User: The target, a DUF6917 domain-containing protein from Clostridia, offers an exposed strand with greasy side chains among charged and polar loops. How does a minibinder cover the grease while satisfying the polar groups?

Target: MFKENPYALKKEINGRLVVVLRGKLEKRGLELISSISRVVKQGEIHELIVTTQEASPGGTVERVAYIGFVEIYQGGVIVVGDGVYCGEQYLGQIVGFEETHMPNHLNLVIRSDDFSSGLERGLELDMKVIFKQRK

Starting binder: GEEELAAILRRDHPPLRWAKNVRVLSAERRPGGRAVVTIRFEDPDGVEMEARVEVDADEEELRRLLEQ

Backbone model:
């Protein structure tokens, strides 16, 4: 039986899926910024993209599948390694951030073993998206 | 047409404003004057993509979207 840590708080950053995408690209050329973290604020809308490629800040991601756009409801600092959930599905861990489309939106890049886009995964509008810190 | 759909997307989903050659594939009416539309478009790199989005479209707007 696990003891609870009464002072531990899991900071939950969350939002909802407002666009669900279908699309894939083998040679996207996403250049991940060197920062390991980004602030997201309530009301911002950002893109979720998965890759099956091993990647890290400062690297380049070629192989991508597009998930959708999340509108942030509870903001905070997203950090490389954070887990991403949409509805009941675990999408993977954040591996970096990409700024090609700023100031319009940030690309949140997720490492996943599943090379499926949002529509292919059966994701639906208004599903809750959660970013959870991982140890 | 494409210009009308682009205007609705700019209004309701600004992050998709870069989408090119946007076409409605289907639409479904929702309560409260909203609709869920499935669109096909190209991103700036020419990649053909599909999206599902909710838009606030009145009866006239929805009719025009479905007429191509």
């Amino acid at each position: 039986m696990f003891k609870e840590n009464p002072y531990a708080l899991k900071k939950e950053i969350n939002g909802r899926l407002v666009v669900v995408l279908r699309g894939k690209l083998e040679k996207r050329g996403l250049e991940l910024i060197s920062s390991i973290s980004r602030v997201v604020k309530q009301g911002e809308i950002h893109e979720l993209i998965v890759t099956t490629q091993e990647a890290s800040p400062g690297g380049t991601v070629e192989r991508v599948a597009y998930i959708g756009f999340v509108e942030i409801y509870q903001g905070g600092v997203i950090v490389v390694g954070d887990g991403v959930y949409c509805g009941e599905q675990y999408l993977g861990q954040i591996v970096g951030f990409e700024e090609t489309h700023m100031p319009n939106h940030l690309n949140l890049v997720i490492r996943s073993d599943d090379f499926s886009s949002g529509l292919e995964r059966g994701l639906e509008l208004d599903m809750k998206v959660i970013f959870k810190q991982r140890k | 047409g494409e210009e009308e759909l682009a205007a609705i997307l700019r209004r309701d989903h600004p992050p998709l404003r870069w989408a090119k050659n946007v076409r409605v594939l289907s639409a479904e009416r929702r309560p409260g004057g909203r609709a869920v539309v499935t669109i096909r478009f190209e991103d700036p790199d020419g990649v053909e993509m599909e999206a599902r989005v909710e838009v606030d479209a009145d009866e006239e707007e929805l009719r025009r979207l479905l007429e191509q």

Reply: All structures and outcomes here are computed, and none has been checked by experiment. Initially, the binder's third strand pairs with target Val20 and Arg22 through the backbones of Arg52 and Glu50. Binder Pro15 and Leu16, in a loop, cover target Val19, Ile45 and Phe69, while binder Asp45 forms a salt bridge with target Arg28.

User: What does L16Q+R17H+D45E+E50A do?

Reply: It ranks far worse. Binder His17 gains a hydrogen bond to target Asn104, but Pro15 loses its own, and Gln16 leaves target Val19 and Phe69. Binder Glu45 and Ala50 lack the salt bridges to target Arg28 and Arg22, so several losses may contribute.

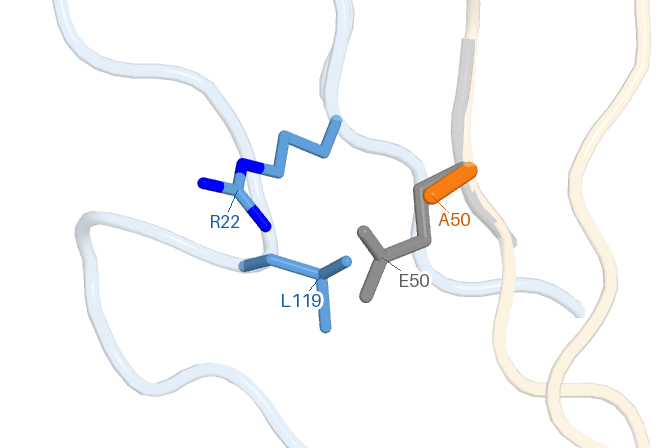
E50A beside target Arg22 and Leu119, with the old side chain gray, the new one orange and target residues blue. Each close-up shows one of several predicted models, with close polar atoms joined by dashes; the discussion ignores those that don't recur across predictions.

User: And D45V+A51L?

Reply: This scores far below the parent sequence. Uncharged binder Val45 loses target Arg28. Leu51, like alanine, only grazes target Val19, Val20 and Leu21, yet the binder loop shifts, with Pro14 replacing Pro15 against target Ile45. The extra bulk may disturb the fit.

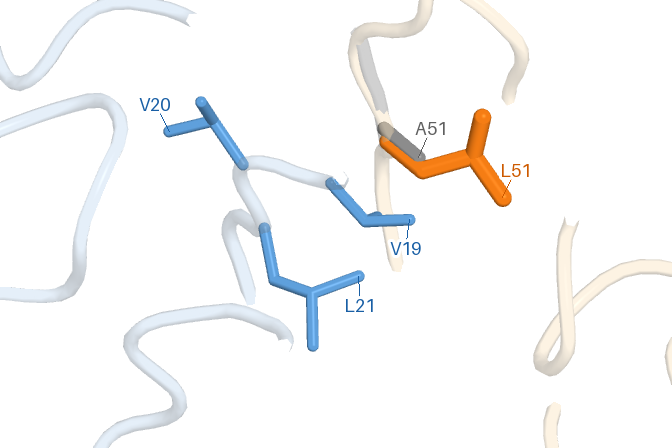
A51L near target Val19, Val20 and Leu21.

User: What about L16Q+V47K?

Reply: It ranks lower. Binder Lys47 still rests on target Leu25, but polar Gln16 again abandons the hydrophobic patch. Binder Arg17 gains a salt bridge to target Glu47, while the bridge to target Arg28 and the hydrogen bond to Asn104 disappear.

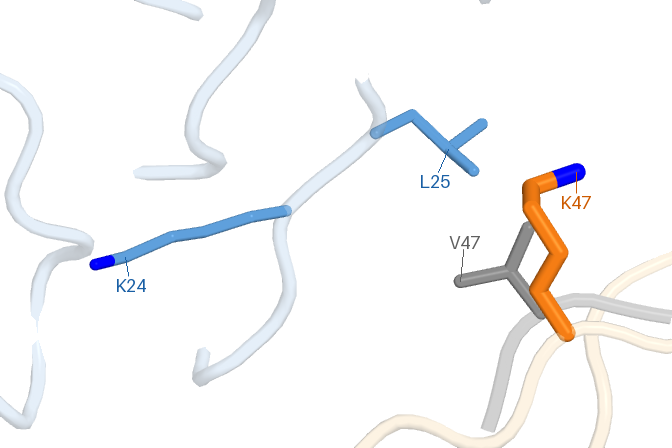
V47K with target Lys24 and Leu25.

User: How does L16V+E50W fare?

Reply: It comes out behind in the prediction. Binder Val16 keeps leucine's contacts. Trp50 preserves the strand pairing and lies against target Arg22, but cannot form a salt bridge, a plausible cost. Binder Val47 also leaves target Leu25.

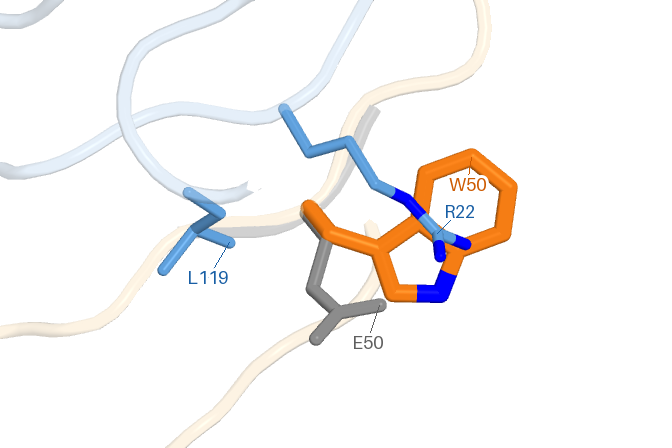
E50W beside target Arg22 and Leu119.

User: And P15W+R52F?

Reply: The variant is less likely to bind, by the model. Binder Trp15 adds contact with target Val18 and Val19, and Phe52 with target Leu125. However, binder Leu16 loses Val19 and Phe69, perhaps crowded out by the indole.

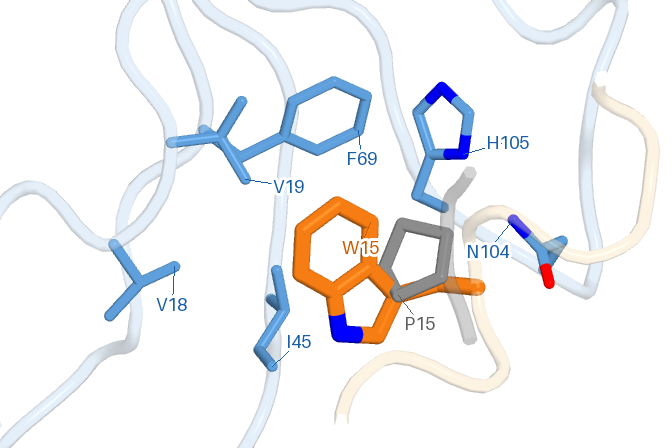
P15W among target Val18, Val19, Ile45, Phe69 and Asn104.

User: What happens with R17E+A51E?

Reply: It ranks far lower, and the model cannot place it reliably. In the parent sequence, Arg17 merely brushes target Asn104, while Ala51 sits by the target's hydrophobic strand. Burying a carboxylate there could be costly, though that is inference.

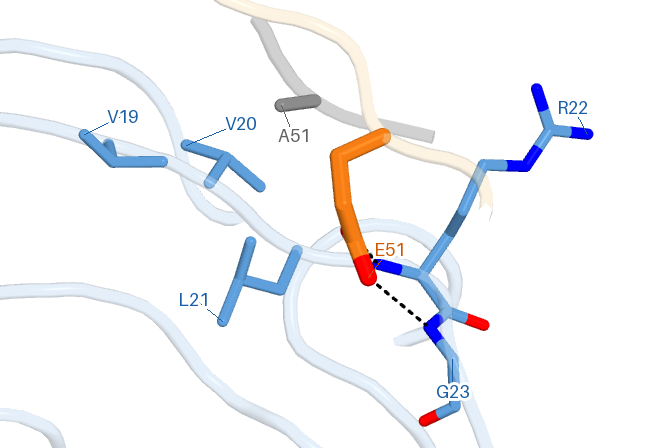
A51E by target Val19, Val20, Leu21 and Arg22.

User: And H13Q+G33D?

Reply: It ranks about level, so the parent sequence stays. Binder position 13 only skims target Val18 and Val19 with either side chain, and position 33 has no lasting contact.

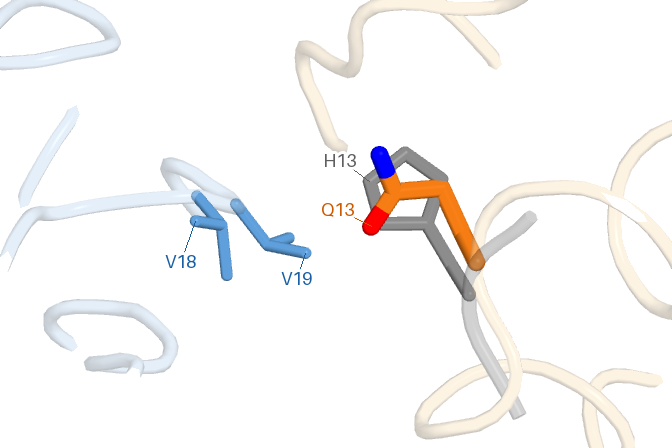
H13Q near target Val18 and Val19.

User: What does D43N+V53I give?

Reply: It scores above the parent sequence and replaces it. Binder Ile53 keeps valine's contact with target Val19 and may fill the space better, while Asn43 sheds a charge but remains marginal to target Tyr66. Binder Asp45 and Met49 gain packing against target Arg28 and Gly23, respectively. Either substitution could be responsible.

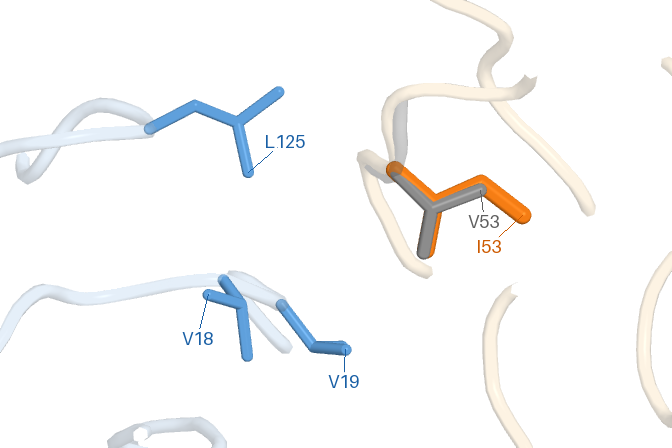
V53I with target Val18, Val19 and Leu125.

User: What about L16I+E50R?

Reply: It ranks worse. Binder Ile16 holds target Phe69 but loses Val19. Arg50 retains the backbone pairing but puts positive charge beside target Arg22, probably turning attraction into repulsion.

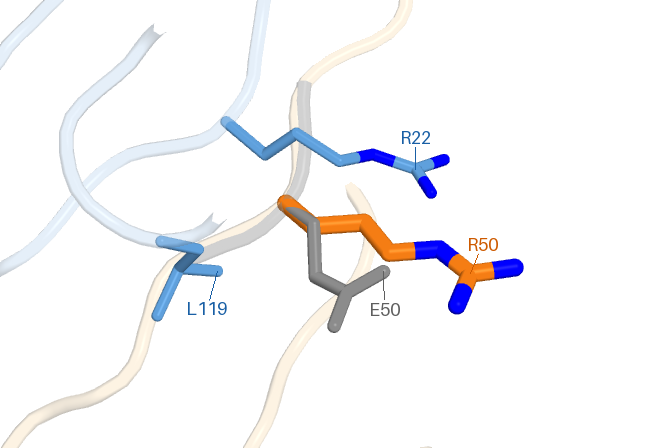
E50R beside target Arg22 and Leu119.

User: And P14K+N43V?

Reply: This variant scores below the parent sequence. Binder Lys14 is as peripheral to target Asn104 as proline, and Val43 drifts from target Tyr66. The cost may be indirect: binder Pro15 loses its hydrogen bond to Asn104, and Pro44 and Asp45 stop packing against target His101 and Arg28.

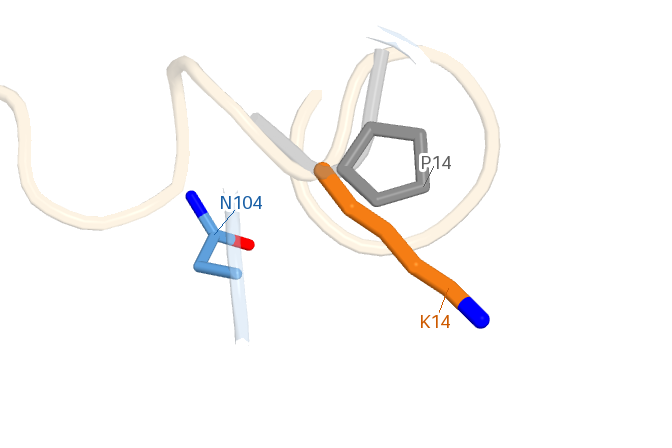
P14K near target Asn104.

User: How about P15E+D45E?

Reply: It comes out ahead in the prediction, and both substitutions carry forward. Binder Glu15 keeps proline's contacts and adds target Val19, presumably through its methylene groups. Glu45, longer than aspartate, holds the Arg28 salt bridge and also hydrogen-bonds to target His101. Binder Trp18 gains target Phe69 and His105, although Phe41 loosens from target Leu21.

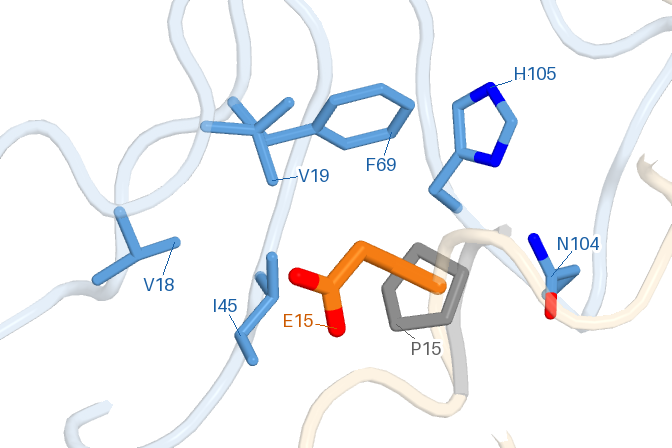
P15E among target Val19, Ile45, Phe69 and Asn104.

User: And V36I+Q68N?

Reply: The ranking hardly moves, and neither is kept. Binder Ile36 meets target Leu125 just as valine does, and position 68 makes no consistent contact either way.

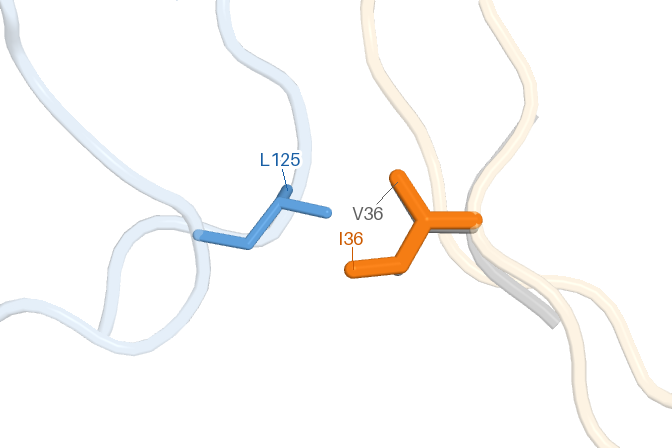
V36I beside target Leu125.

User: What does E15G+F41Y+E45D+A51S do?

Reply: It ranks far worse, with no dependable predicted arrangement. Binder Gly15 removes the side chain covering target Val19, Ile45 and Phe69, and Asp45 shortens the reach toward target His101. Tyr41 and Ser51 add hydroxyls near target Leu21. Any of these might matter.

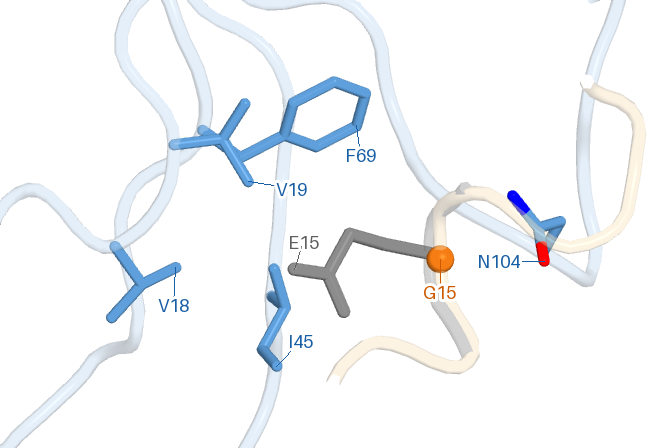
E15G, laid onto the parent sequence's pose, with target Val19, Ile45, Phe69 and Asn104.

User: And P14R+E15Q+N43E+E54D?

Reply: It scores far below the parent sequence. Binder Gln15 loses target Val19, Glu45 loses its bond to His101, and Met49 leaves Gly23. However, binder Glu43 hydrogen-bonds to target Tyr66 and Phe41 regains Leu21. Binder Arg14 stays peripheral, and position 54 remains acidic near target Asp126. These contacts don't readily explain so large a drop.

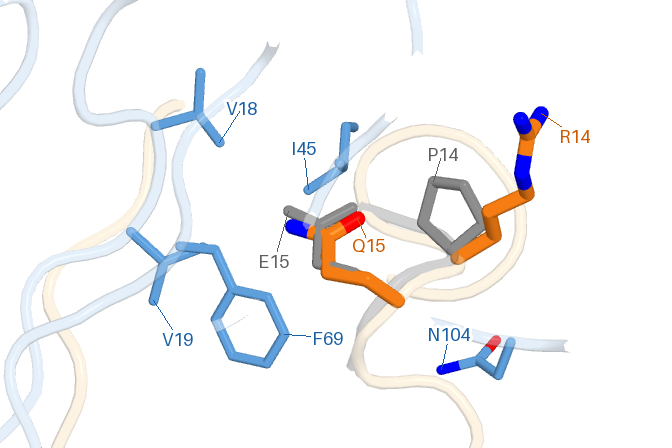
E15Q and P14R with target Val19, Ile45, Phe69 and Asn104.

User: What about L16E+E45K?

Reply: It is far less likely to bind, by the model. Binder Lys45 touches target Leu25, but trades the salt bridge and His101 bond for likely repulsion from target Arg28. Binder Glu16 keeps only target Phe69, and neighbouring Glu15 loses target Val19 and Asn104.

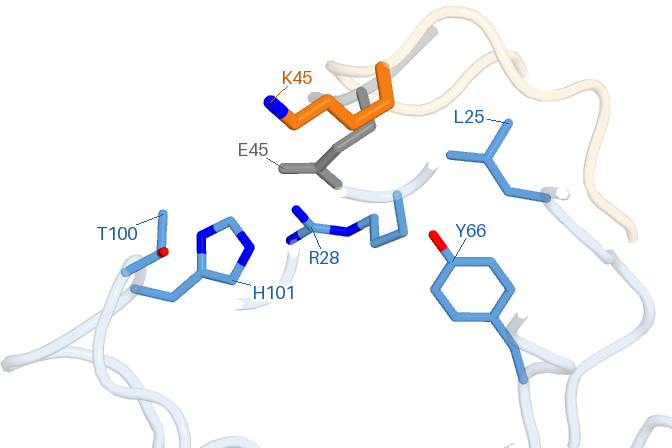
E45K among target Leu25, Arg28 and His101.

User: And W18G+G33D+T38D+V47A?

Reply: It ranks higher and becomes the parent sequence. Binder Gly18 gives up target Phe69 and His105, Ala47 still touches target Leu25, and Asp33 and Asp38 make no regular contact. Binder Asn43 now hydrogen-bonds to target Tyr66, Phe41 returns to Leu21, and Pro14 takes over the Asn104 bond from Glu15. Binder Leu16 loses target Val19, and Arg30 its salt bridge to target Asp126. Smaller side chains may let the binder settle differently, but no substitution is isolated.

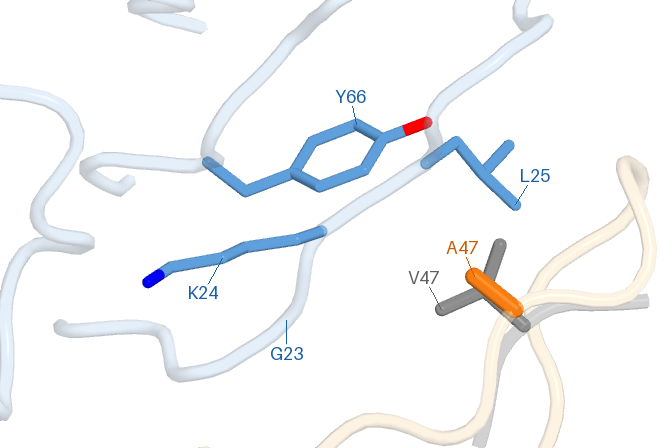
V47A with target Gly23, Lys24, Leu25 and Tyr66.

User: Which design is best overall?

Reply: That last variant, which ranks far better than the start and has a confidently predicted interface. It carries P15E+W18G+G33D+T38D+D43N+D45E+V47A+V53I.

Final binder: GEEELAAILRRDHPELRGAKNVRVLSAERRPGDRAVVDIRFENPEGAEMEARIEVDADEEELRRLLEQ

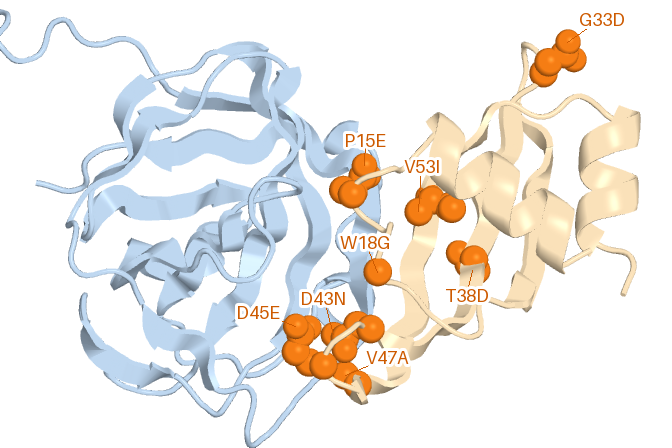
The final complex, with the target pale blue, the binder pale orange and side chains differing from the start as orange spheres.

User: What does this target want from a binder?

Reply: The predictions favor a strand paired with target Val20 and Arg22 through binder positions 52 and 50, flanked by hydrophobic contacts: Ile53 on target Val19, Phe41 and Met49 on Leu21, Ala47 on Leu25, and Val36 or isoleucine on Leu125. They favor glutamates at binder 50 and 45, facing target Arg22 and Arg28, and Asn43 beside target Tyr66. In the binder loop, Glu15 and Leu16 cover the patch around target Phe69, while the backbone bonds to Asn104.

The predictions argue against positive charge facing either arginine, and against replacing binder Leu16 or enlarging Ala51. Because substitutions always come in groups here, each single-position preference remains an inference.